# Reading an antibody interface on a WYL domain-containing protein

The target is a WYL domain-containing protein from *Shouchella*, possibly one domain of a longer chain.

Target sequence: MMIRLLNRAATEQGRVELIYEAKNKKLTQREVTVYTVTETHVFCYCHLKNAYRAFALDHILSCAWLTNKRGNRSLIG

Starting antibody Fv, with heavy-chain residues marked H: and light-chain residues L:, each chain numbered straight through from 1: VH: QVQLQESGPGLVKPSETLSLTCTVSGGLIRYYPWSWIRQPPGKGLEWIGYIFSLEITDYNPSLKSRVTISVDTAKNQFSLNLNSVTAADTAVYYCARADWFESENDGDILSIAVWGQGTPVTVSS VL: DIVMTQSPLSLPVTPGEPASMSCRSSQSLVDSDGDTLLDWYLQKPGQSPQLLIYLASDRASGVSDRFSGSGSGTNFTLKISRVEAEDVGVYYCMQGLELPPTFGPGTKVDIK

Modelled complex:
């Protein structure tokens, strides 16, 4: 389910909320615009940081659509 | 081992379009962010822009109205077009690959890791 | 845009001795997770720049451990523990916190 949401977000350049576990085990919340999903990572613009980031798929604990003009609200996780 | 090589005319007339191409060898263009950076004679470095995912661009606001970066996957190349050049656009132009670097605290961050040799461009009548 | 400054602009060095140079930013380069988004690049004479340090203190692959980066907030230092002739060139710091990324004016390192 998560990979399908992320792939759709990449196609639509949709805005998504990620809950991510960093390597130091800290949990973070990110609002991102998704550009690319690979086999191992999602490449995004991170709105909290105003910067590009790549997030490892196996460290994403949950993701959800954010309500805006690009898409309907969706909850996963 | 990835290698980058800039090519294009070394001399461009004022008001014309500067067009440069970066040929990428030893790696695939698809998954990396690609960049152009320039260095005017005797001066420091200025970032021109990035291109991600073959089509998603972000440009230096100082150049945004005149710049386009694009990719040709069949040739494994990306290109820079800078419109309406003046003498102020005289510089060495570098193409580069931005790489992702691991952070303990966050997702991976970008730094400009692989640079081409640079190609000098003079804007003159 | 974040303004980057460097000192000294010219740094004469003696091979075998340590060297140190500074970089300063117009605002903190520490992001909300504690990462410091500062890079150091070396441009040797007649060459393109090469990445030395990212995240203020992490050495890029293949970079000698003679190079070390440090700093917090708005003040950063690059040190060379023992200068070699191949270290000659211009050292640039760059902030990666905000677009557009911006470079300092460089510190030119030359043998005395």
């Amino acid at each position: 389910m998560m990979i399908r949401l992320l792939n759709r977000a990449a196609t639509e350049q949709g805005r998504v909320e990620l809950i991510y576990e960093a390597k130091n085990k800290k949990l973070t919340q990110r609002e991102v615009t998704v550009y690319t999903v690979t086999e191992t990572h999602v490449f995004c613009y991170c709105h909290l940081k105003n910067a590009y980031r790549a997030f490892a798929l196996d460290h994403i604990l949950s993701c959800a659509w954010l309500t805006n003009k690009r898409g309907n609200r969706s909850l996963i996780g | 081992q990835v290698q980058l090589q800039e090519s294009g005319p070394g001399l461009v007339k004022p008001s014309e379009t500067l067009s440069l191409t970066c040929t990428v060898s030893g790696g695939l263009i698809r998954y990396y962010p690609w960049s152009w950076i320039r260095q005017p004679p005797g001066k420091g470095l200025e970032w021109i822009g990035y291109i991600f995912s073959l089509e998603i661009t972000d440009y230096n606001p100082s150049l945004k109205s005149r710049v386009t970066i694009s990719v040709d996957t069949a040739k494994n190349q990306f290109s820079l077009n800078l419109n309406s050049v003046t003498a102020a656009d005289t510089a060495v132009y570098y193409c580069a690959r931005a790489d992702w670097f691991e952070s303990e605290n966050d997702g991976d961050i970008l730094s400009i890791a692989v640079w081409g040799q640079g190609t000098p461009v003079t804007v003159s009548s | 845009d974040i303004v980057m400054t460097q000192s000294p602009l010219s740094l004469p060095v003696t091979p075998g001795e340590p060297a140190s140079m500074s970089c300063r930013s117009s605002q903190s380069l520490v992001d909300s997770d504690g990462d410091t988004l500062l890079d150091w690049y070396l441009q040797k004479p007649g060459q393109s720049p090469q990445l030395l340090i990212y995240l203020a203190s992490d050495r890029a692959s293949g970079v000698s451990d003679r190079f070390s980066g440090s700093g917090s907030g708005t003040n950063f230092t690059l040190k060379i523990s023992r200068v070699e002739a191949e270290d000659v060139g211009v050292y640039y710091c760059m902030q990666g916190l905000e677009l557009p990324p911006t470079f300092g004016p460089g510190t030119k390192v030359d043998i005395k």

Every contact and every verdict below is a computed view of the interface, not a lab result.

## 1. H:Y31T + H:D106H

What happens when a tyrosine in CDR-H1 becomes threonine while an aspartate in CDR-H3 becomes histidine? In the starting design, H:Tyr31 packs against target Thr38, and H:Asp106 forms salt bridges with target Arg30, Lys49 and Arg53.

This candidate ranks far worse, so the starting design remains the running best. Neither new side chain is placed reliably enough to read its contacts. Histidine cannot supply aspartate's negative charge to three basic residues, which probably hurts, but the two swaps are not separated here.

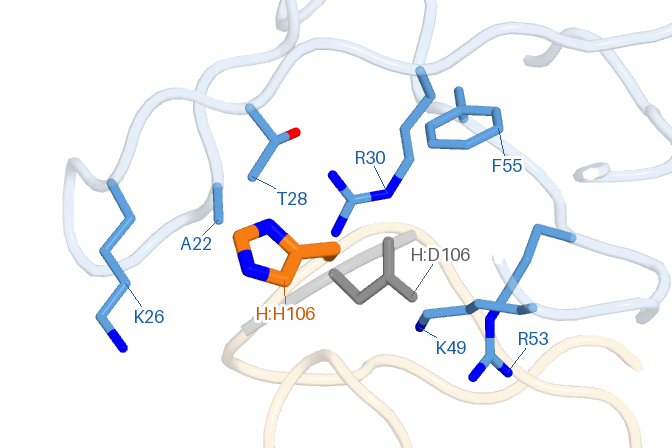
Close-up of H:D106H, with the old side chain gray, the new one orange and target residues Ala22, Lys26, Thr28, Arg30, Lys49, Arg53 and Phe55 blue. Throughout, dashed lines are the polar contacts of just the one model drawn; only those that persist from model to model count as bonds in the text.

## 2. H:D106T + H:G107P

Can threonine stand in for H:Asp106 if the next residue, H:Gly107, becomes proline? The aspartate holds its three salt bridges, while the glycine sits lightly beside target Tyr20, Arg53, Ala54 and Phe55.

The pair is a poorer predicted binder, and the running best stays put. H:Thr106 makes only slight contact with the target, although H:Pro107 now packs against Tyr20, Arg30, Arg53 and Phe55. On the light chain, L:Ser32 gains a hydrogen bond to Lys49 as L:Asp31 loses its packing there. A likely reason is that uncharged threonine cannot replace the salt bridges, though proline's share is unknown.

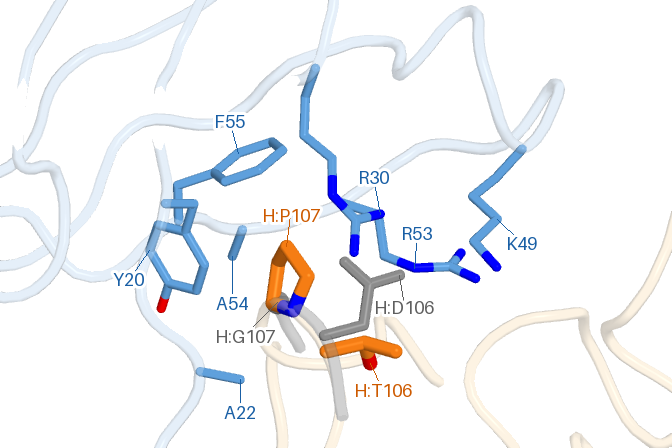
Close-up of H:D106T + H:G107P with target residues Tyr20, Ala22, Arg30, Lys49, Arg53, Ala54 and Phe55.

## 3. H:Y50G

How much does the tyrosine at H:50, in CDR-H2, matter? It packs against target Tyr52, and glycine removes the whole side chain.

The candidate ranks about level with the running best, which is kept. H:Gly50 has no lasting contact with the target. Elsewhere, H:Glu55 picks up a hydrogen bond to target Gln13 and H:Asp108 packs against Ala54. These new contacts may offset the lost aromatic surface.

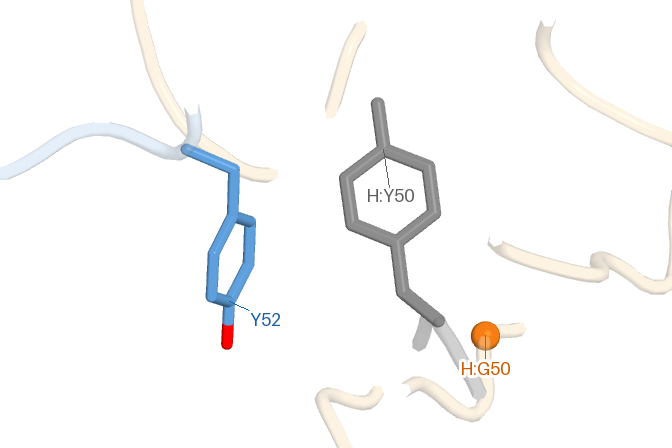
Close-up of H:Y50G with target residue Tyr52.

## 4. L:D58N

Does a residue that makes no lasting contact with the target still count? L:Asp58, in CDR-L2, is such a residue, and asparagine keeps nearly its size while dropping its charge.

The swap is computed to be favorable, and L:D58N is carried forward in a new running best. L:Asn58 still makes no lasting contact. Away from it, the backbone of H:Gly107 now hydrogen-bonds to target Arg53, and L:Asp35 forms a salt bridge with the same arginine. How a swap at L:58 would bring these about is not clear from the contacts.

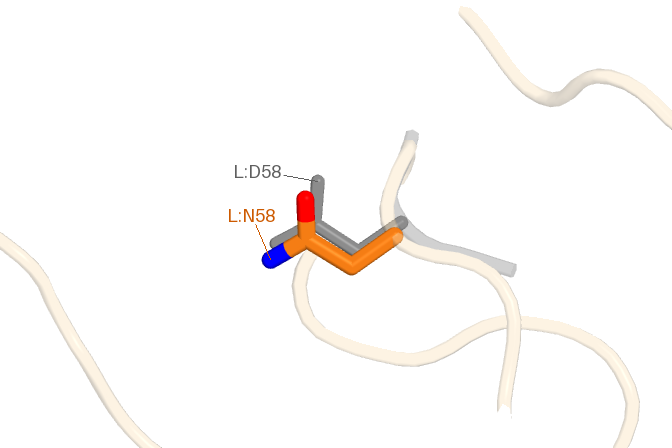
Close-up of L:D58N, where no target residue is close enough to be drawn.

## 5. H:P33L

What if the proline at H:33, in CDR-H1, becomes leucine? H:Pro33 has no lasting contact with the target.

This is a better predicted binder, so H:P33L joins L:D58N in the running best. H:Leu33 packs against target Tyr52, H:Tyr31 now reaches Phe43, and H:Tyr50 hydrogen-bonds to Tyr52. There is a price: H:Ser53 loses its hydrogen bond to Thr36, H:Asp58 loses its own to Tyr52, and H:Ile56 no longer packs against Gln13. Leucine's larger greasy side chain plausibly helps by covering part of Tyr52.

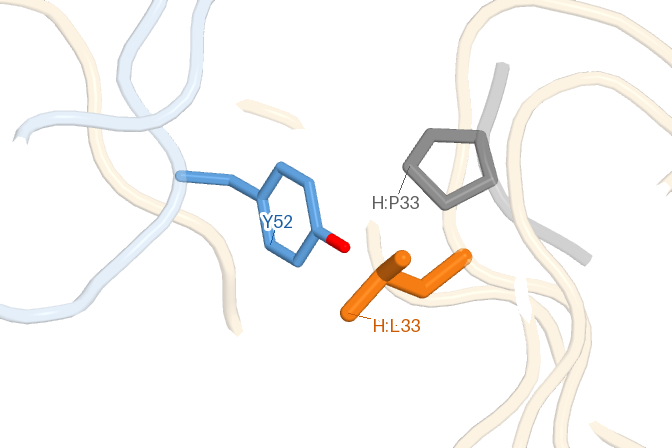
Close-up of H:P33L with target residue Tyr52.

## 6. H:E104D + H:I109P

Can two places in CDR-H3 change at once, glutamate to aspartate at H:104 and isoleucine to proline at H:109? H:Glu104 pairs backbone to backbone with target Lys23 and Asn24, and H:Ile109 packs against Arg53.

Together they are a large predicted loss, and the running best is unchanged. H:Asp104 keeps its backbone pairing with Lys23 but not with Asn24, while H:Pro109 only grazes Tyr52 and Arg53. H:Asn105 loses its hydrogen bond to Asn24, and both H:Leu33 and H:Tyr50 lose contacts with Tyr52. H:Asp106 does gain packing against Phe55. Proline restricts the backbone and may disturb the loop, but the blame cannot be divided between the swaps.

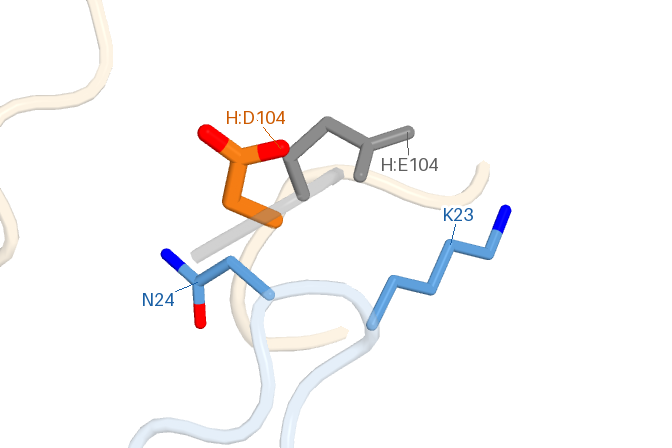
Close-up of H:E104D with target residues Lys23 and Asn24.

## 7. L:D33T

Is a polar side chain enough at L:33, in CDR-L1? L:Asp33 forms salt bridges with target Lys26, Arg30 and Lys49, and also packs against Lys49.

With threonine there, the candidate ranks worse and is set aside. L:Thr33 keeps the packing against Lys49 and adds a hydrogen bond to it, but all three salt bridges are gone. New contacts from H:Asp106 to Lys49 and Arg53, and from the H:Gly107 backbone to Arg53, do not make up the difference. The missing negative charge is the likeliest reason.

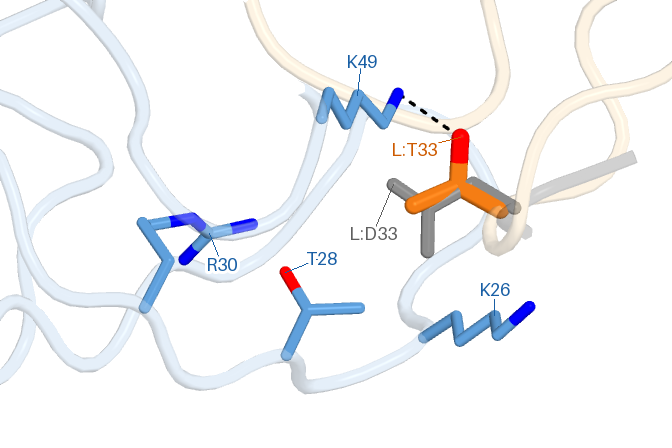
Close-up of L:D33T with target residues Lys26, Thr28, Arg30 and Lys49.

## 8. H:D106A

What does H:Asp106 contribute when it alone is changed? Alanine trims away the acid that forms salt bridges with target Arg30, Lys49 and Arg53.

The swap is computed to be highly unfavorable, and the running best holds. H:Ala106 has only faint contact with Tyr20, Ala22, Arg30 and Arg53. L:Asp33 and L:Asp35 both form salt bridges with Arg53, yet L:Asp33 gives up its bridge to Lys26. Neighboring acids apparently cannot cover for the charge lost at H:106.

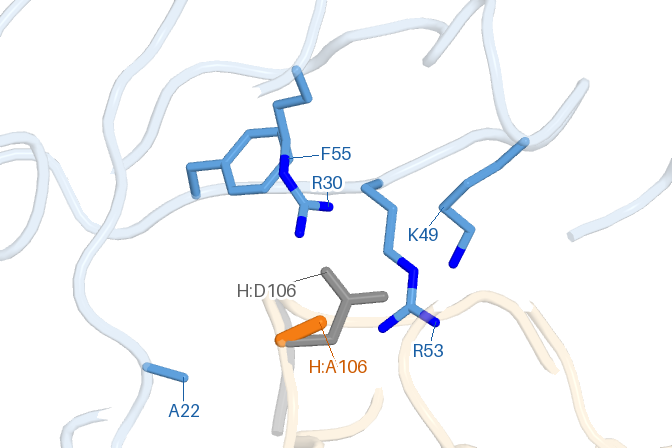
Close-up of H:D106A with target residues Ala22, Arg30, Lys49, Arg53 and Phe55.

## 9. H:I109D

If acids suit this basic surface, would another help at H:109? H:Ile109 packs against target Arg53, and aspartate would put a negative charge beside it.

The result is a large predicted loss, with no change to the running best. H:Asp109 does form a salt bridge with Arg53 while still packing against it, and L:Asp35 gains one with Lys49. The contacts therefore don't explain the drop. One possibility is that this spot favors a greasy side chain over a charged one.

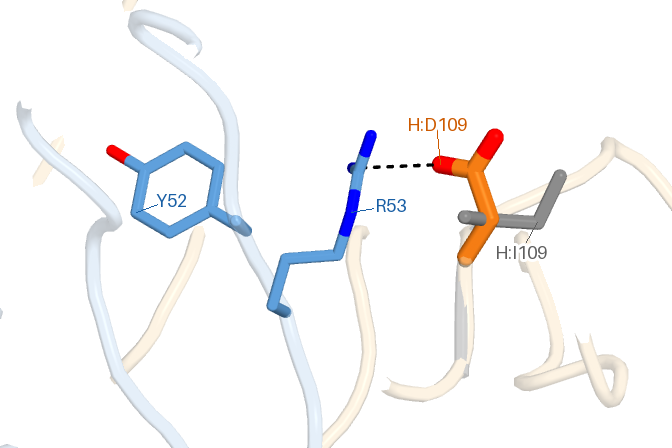
Close-up of H:I109D with target residues Tyr52 and Arg53.

## 10. H:G107L

Is there room for a large side chain at H:107? H:Gly107 lies lightly against target Tyr20, Arg53, Ala54 and Phe55, and leucine would add bulk beside them.

This candidate ranks far worse, leaving the running best in place. Leucine's position is too uncertain for its contacts to be read. Its size is a reasonable suspect, since glycine has no side chain to accommodate.

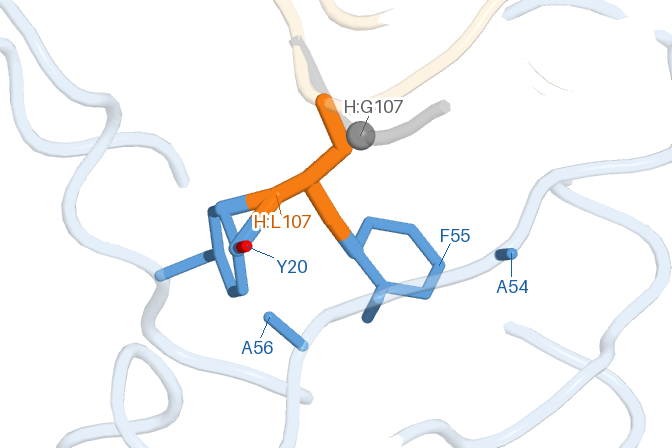
Close-up of H:G107L with target residues Tyr20, Ala54, Phe55 and Ala56.

## 11. H:I29K + H:E55V

What do two swaps at the rim do, isoleucine to lysine at H:29 in CDR-H1 and glutamate to valine at H:55 in CDR-H2? H:Ile29 has no lasting contact with the target, and H:Glu55 only brushes Gln13.

The pair is a far better predicted binder. Both swaps are carried forward, joining L:D58N and H:P33L. Yet neither new side chain makes a lasting contact, and L:Asp31 loses its packing against Lys49. The contacts do not account for the gain, nor can it be assigned to either swap.

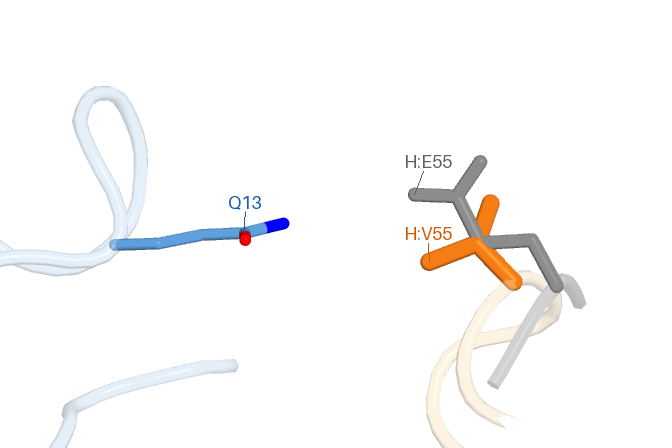
Close-up of H:E55V with target residue Gln13.

## 12. H:R30L

Would a greasy residue serve better than arginine at H:30, in CDR-H1? H:Arg30 makes only light contact with target Thr36.

Leucine brings a large predicted loss, and the running best is retained. H:Leu30 packs against Phe43, but H:Glu104 loses its backbone pairing with Lys23 and Asn24 along with its packing against Lys23. The new greasy contact seems a poor trade for those.

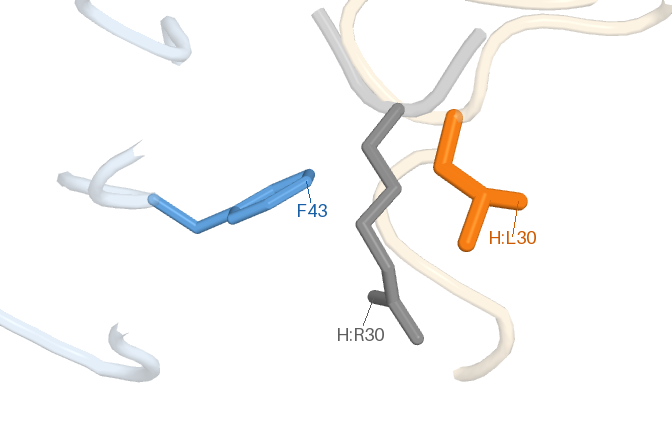
Close-up of H:R30L, the old binder laid onto the new pose, with target residue Phe43.

## 13. H:Y50L

Does H:50 need an aromatic ring? In the running best, H:Tyr50 both packs against target Tyr52 and hydrogen-bonds to it.

Leucine leaves the predicted ranking essentially level, so the tyrosine is kept. H:Leu50 still packs against Tyr52 but cannot make a side-chain hydrogen bond. Meanwhile H:Asp58 hydrogen-bonds to Tyr52, H:Ser53 to Thr36, and H:Phe52 packs against Phe43. Those contacts may balance the loss.

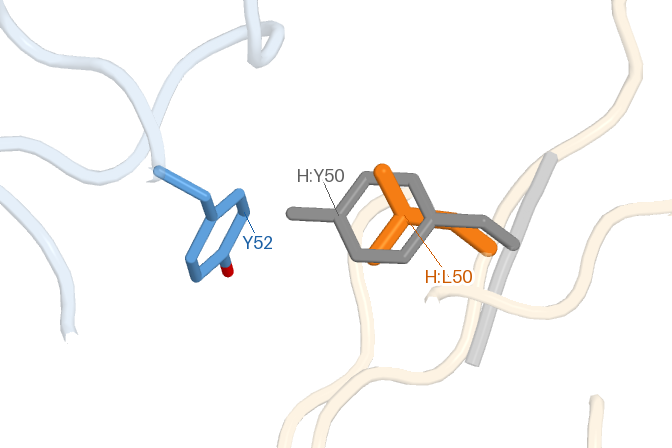
Close-up of H:Y50L with target residue Tyr52.

## 14. H:D108H

Can histidine replace aspartate at H:108, in CDR-H3? H:Asp108 hydrogen-bonds to target His41, packs against Ala54 and pairs with Ala54 through the backbone.

The candidate is a poorer predicted binder and goes no further. H:His108 keeps the backbone pairing and packs against both His41 and Ala54, but the hydrogen bond to His41 is gone. H:Glu104 even gains a salt bridge with Lys23. Losing the acid's charge and hydrogen bond probably outweighs the added ring.

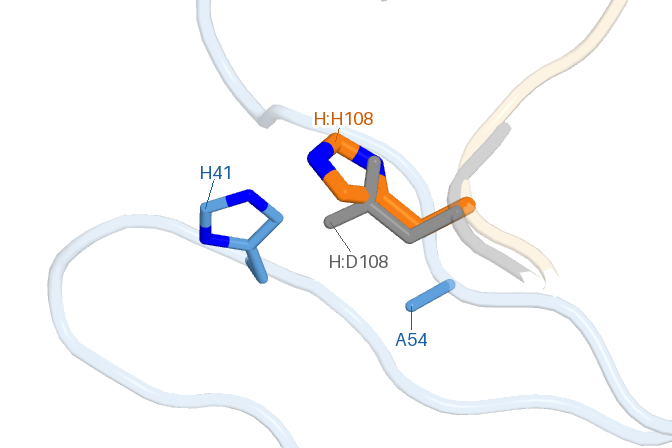
Close-up of H:D108H with target residues His41 and Ala54.

## 15. H:R30I

How does isoleucine, another greasy choice, fare at H:30? The arginine it replaces lightly touches target Thr36.

It ranks worse, and H:Arg30 stays in the running best. H:Ile30 packs more firmly against Thr36, so local contact alone does not explain the result. Perhaps the polar, charged arginine suits this edge better.

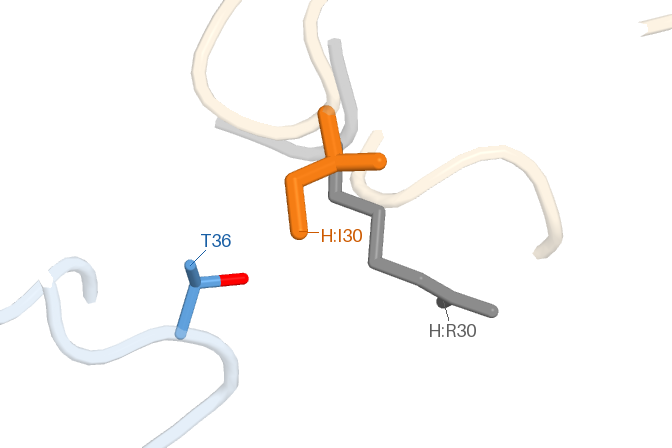
Close-up of H:R30I with target residue Thr36.

## 16. H:G107D

Could an acid at H:107 exploit the nearby positive charges? H:Gly107 sits lightly beside target Tyr20, Arg30, Arg53, Ala54 and Phe55.

Aspartate is computed to be strongly unfavorable, and the running best stands. H:Asp107 forms salt bridges with Arg30, Lys49 and Arg53, and packs against Arg53 and Phe55. However, H:Glu104 loses its backbone pairing with Lys23 and Asn24 and its packing against Lys23. The new charge apparently does not repay that disruption.

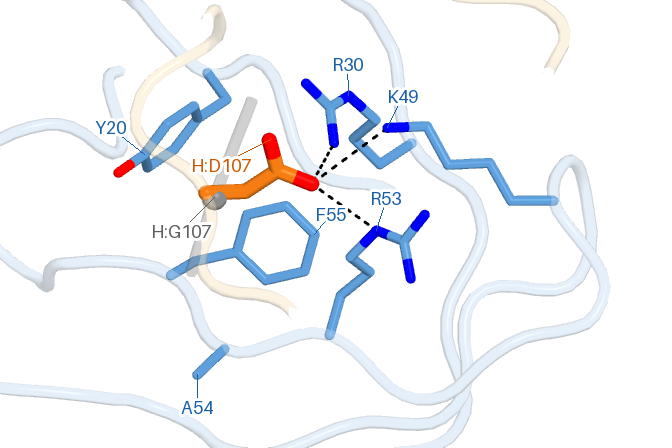
Close-up of H:G107D with target residues Tyr20, Arg30, Lys49, Arg53, Ala54 and Phe55.

## The overall best

The best design carries L:D58N, H:P33L, H:I29K and H:E55V, and ranks far better than the start.

Final antibody Fv: VH: QVQLQESGPGLVKPSETLSLTCTVSGGLKRYYLWSWIRQPPGKGLEWIGYIFSLVITDYNPSLKSRVTISVDTAKNQFSLNLNSVTAADTAVYYCARADWFESENDGDILSIAVWGQGTPVTVSS VL: DIVMTQSPLSLPVTPGEPASMSCRSSQSLVDSDGDTLLDWYLQKPGQSPQLLIYLASNRASGVSDRFSGSGSGTNFTLKISRVEAEDVGVYYCMQGLELPPTFGPGTKVDIK

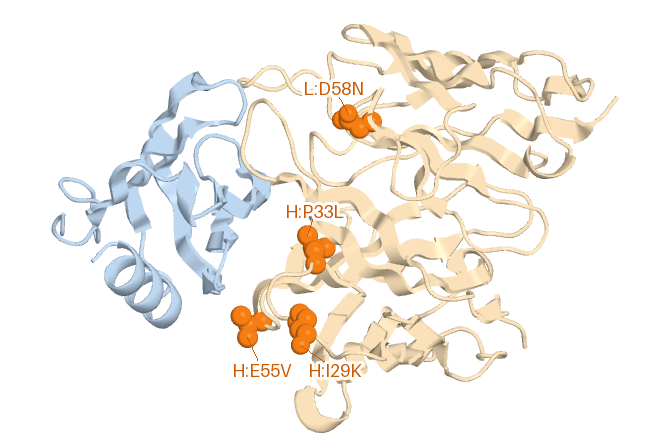
The whole final complex, target pale blue and binder pale orange, with the side chains that differ from the start as orange spheres.

## What this target wants from a binder

The predictions favor acids facing the target's basic patch of Lys26, Arg30, Lys49 and Arg53. H:106 is the clearest case: alanine alone is far worse, and histidine and threonine also lose, though each came with a second swap. L:33 likewise favors aspartate over threonine, and H:108 aspartate over histidine.

More acid is not automatically better. Aspartate at H:107 or H:109 gains salt bridges and still ranks far worse. The predictions favor glycine at H:107, where leucine fails too, and a greasy isoleucine at H:109. H:Glu104 is worth preserving for its backbone pairing with Lys23 and Asn24, although its one swap was tested only alongside another.

Around target Tyr52, the predictions favor leucine at H:33, while H:50 tolerates tyrosine, leucine or glycine. H:Trp100 packs against Phe43, Tyr52, Arg53 and Ala54 in the final design, but was never varied. At the edge, arginine at H:30 is favored over leucine or isoleucine, even though both gain greasy contact. The gains from L:D58N and from the H:I29K + H:E55V pair suggest that residues with little or no target contact deserve testing too, even when the reason stays unclear.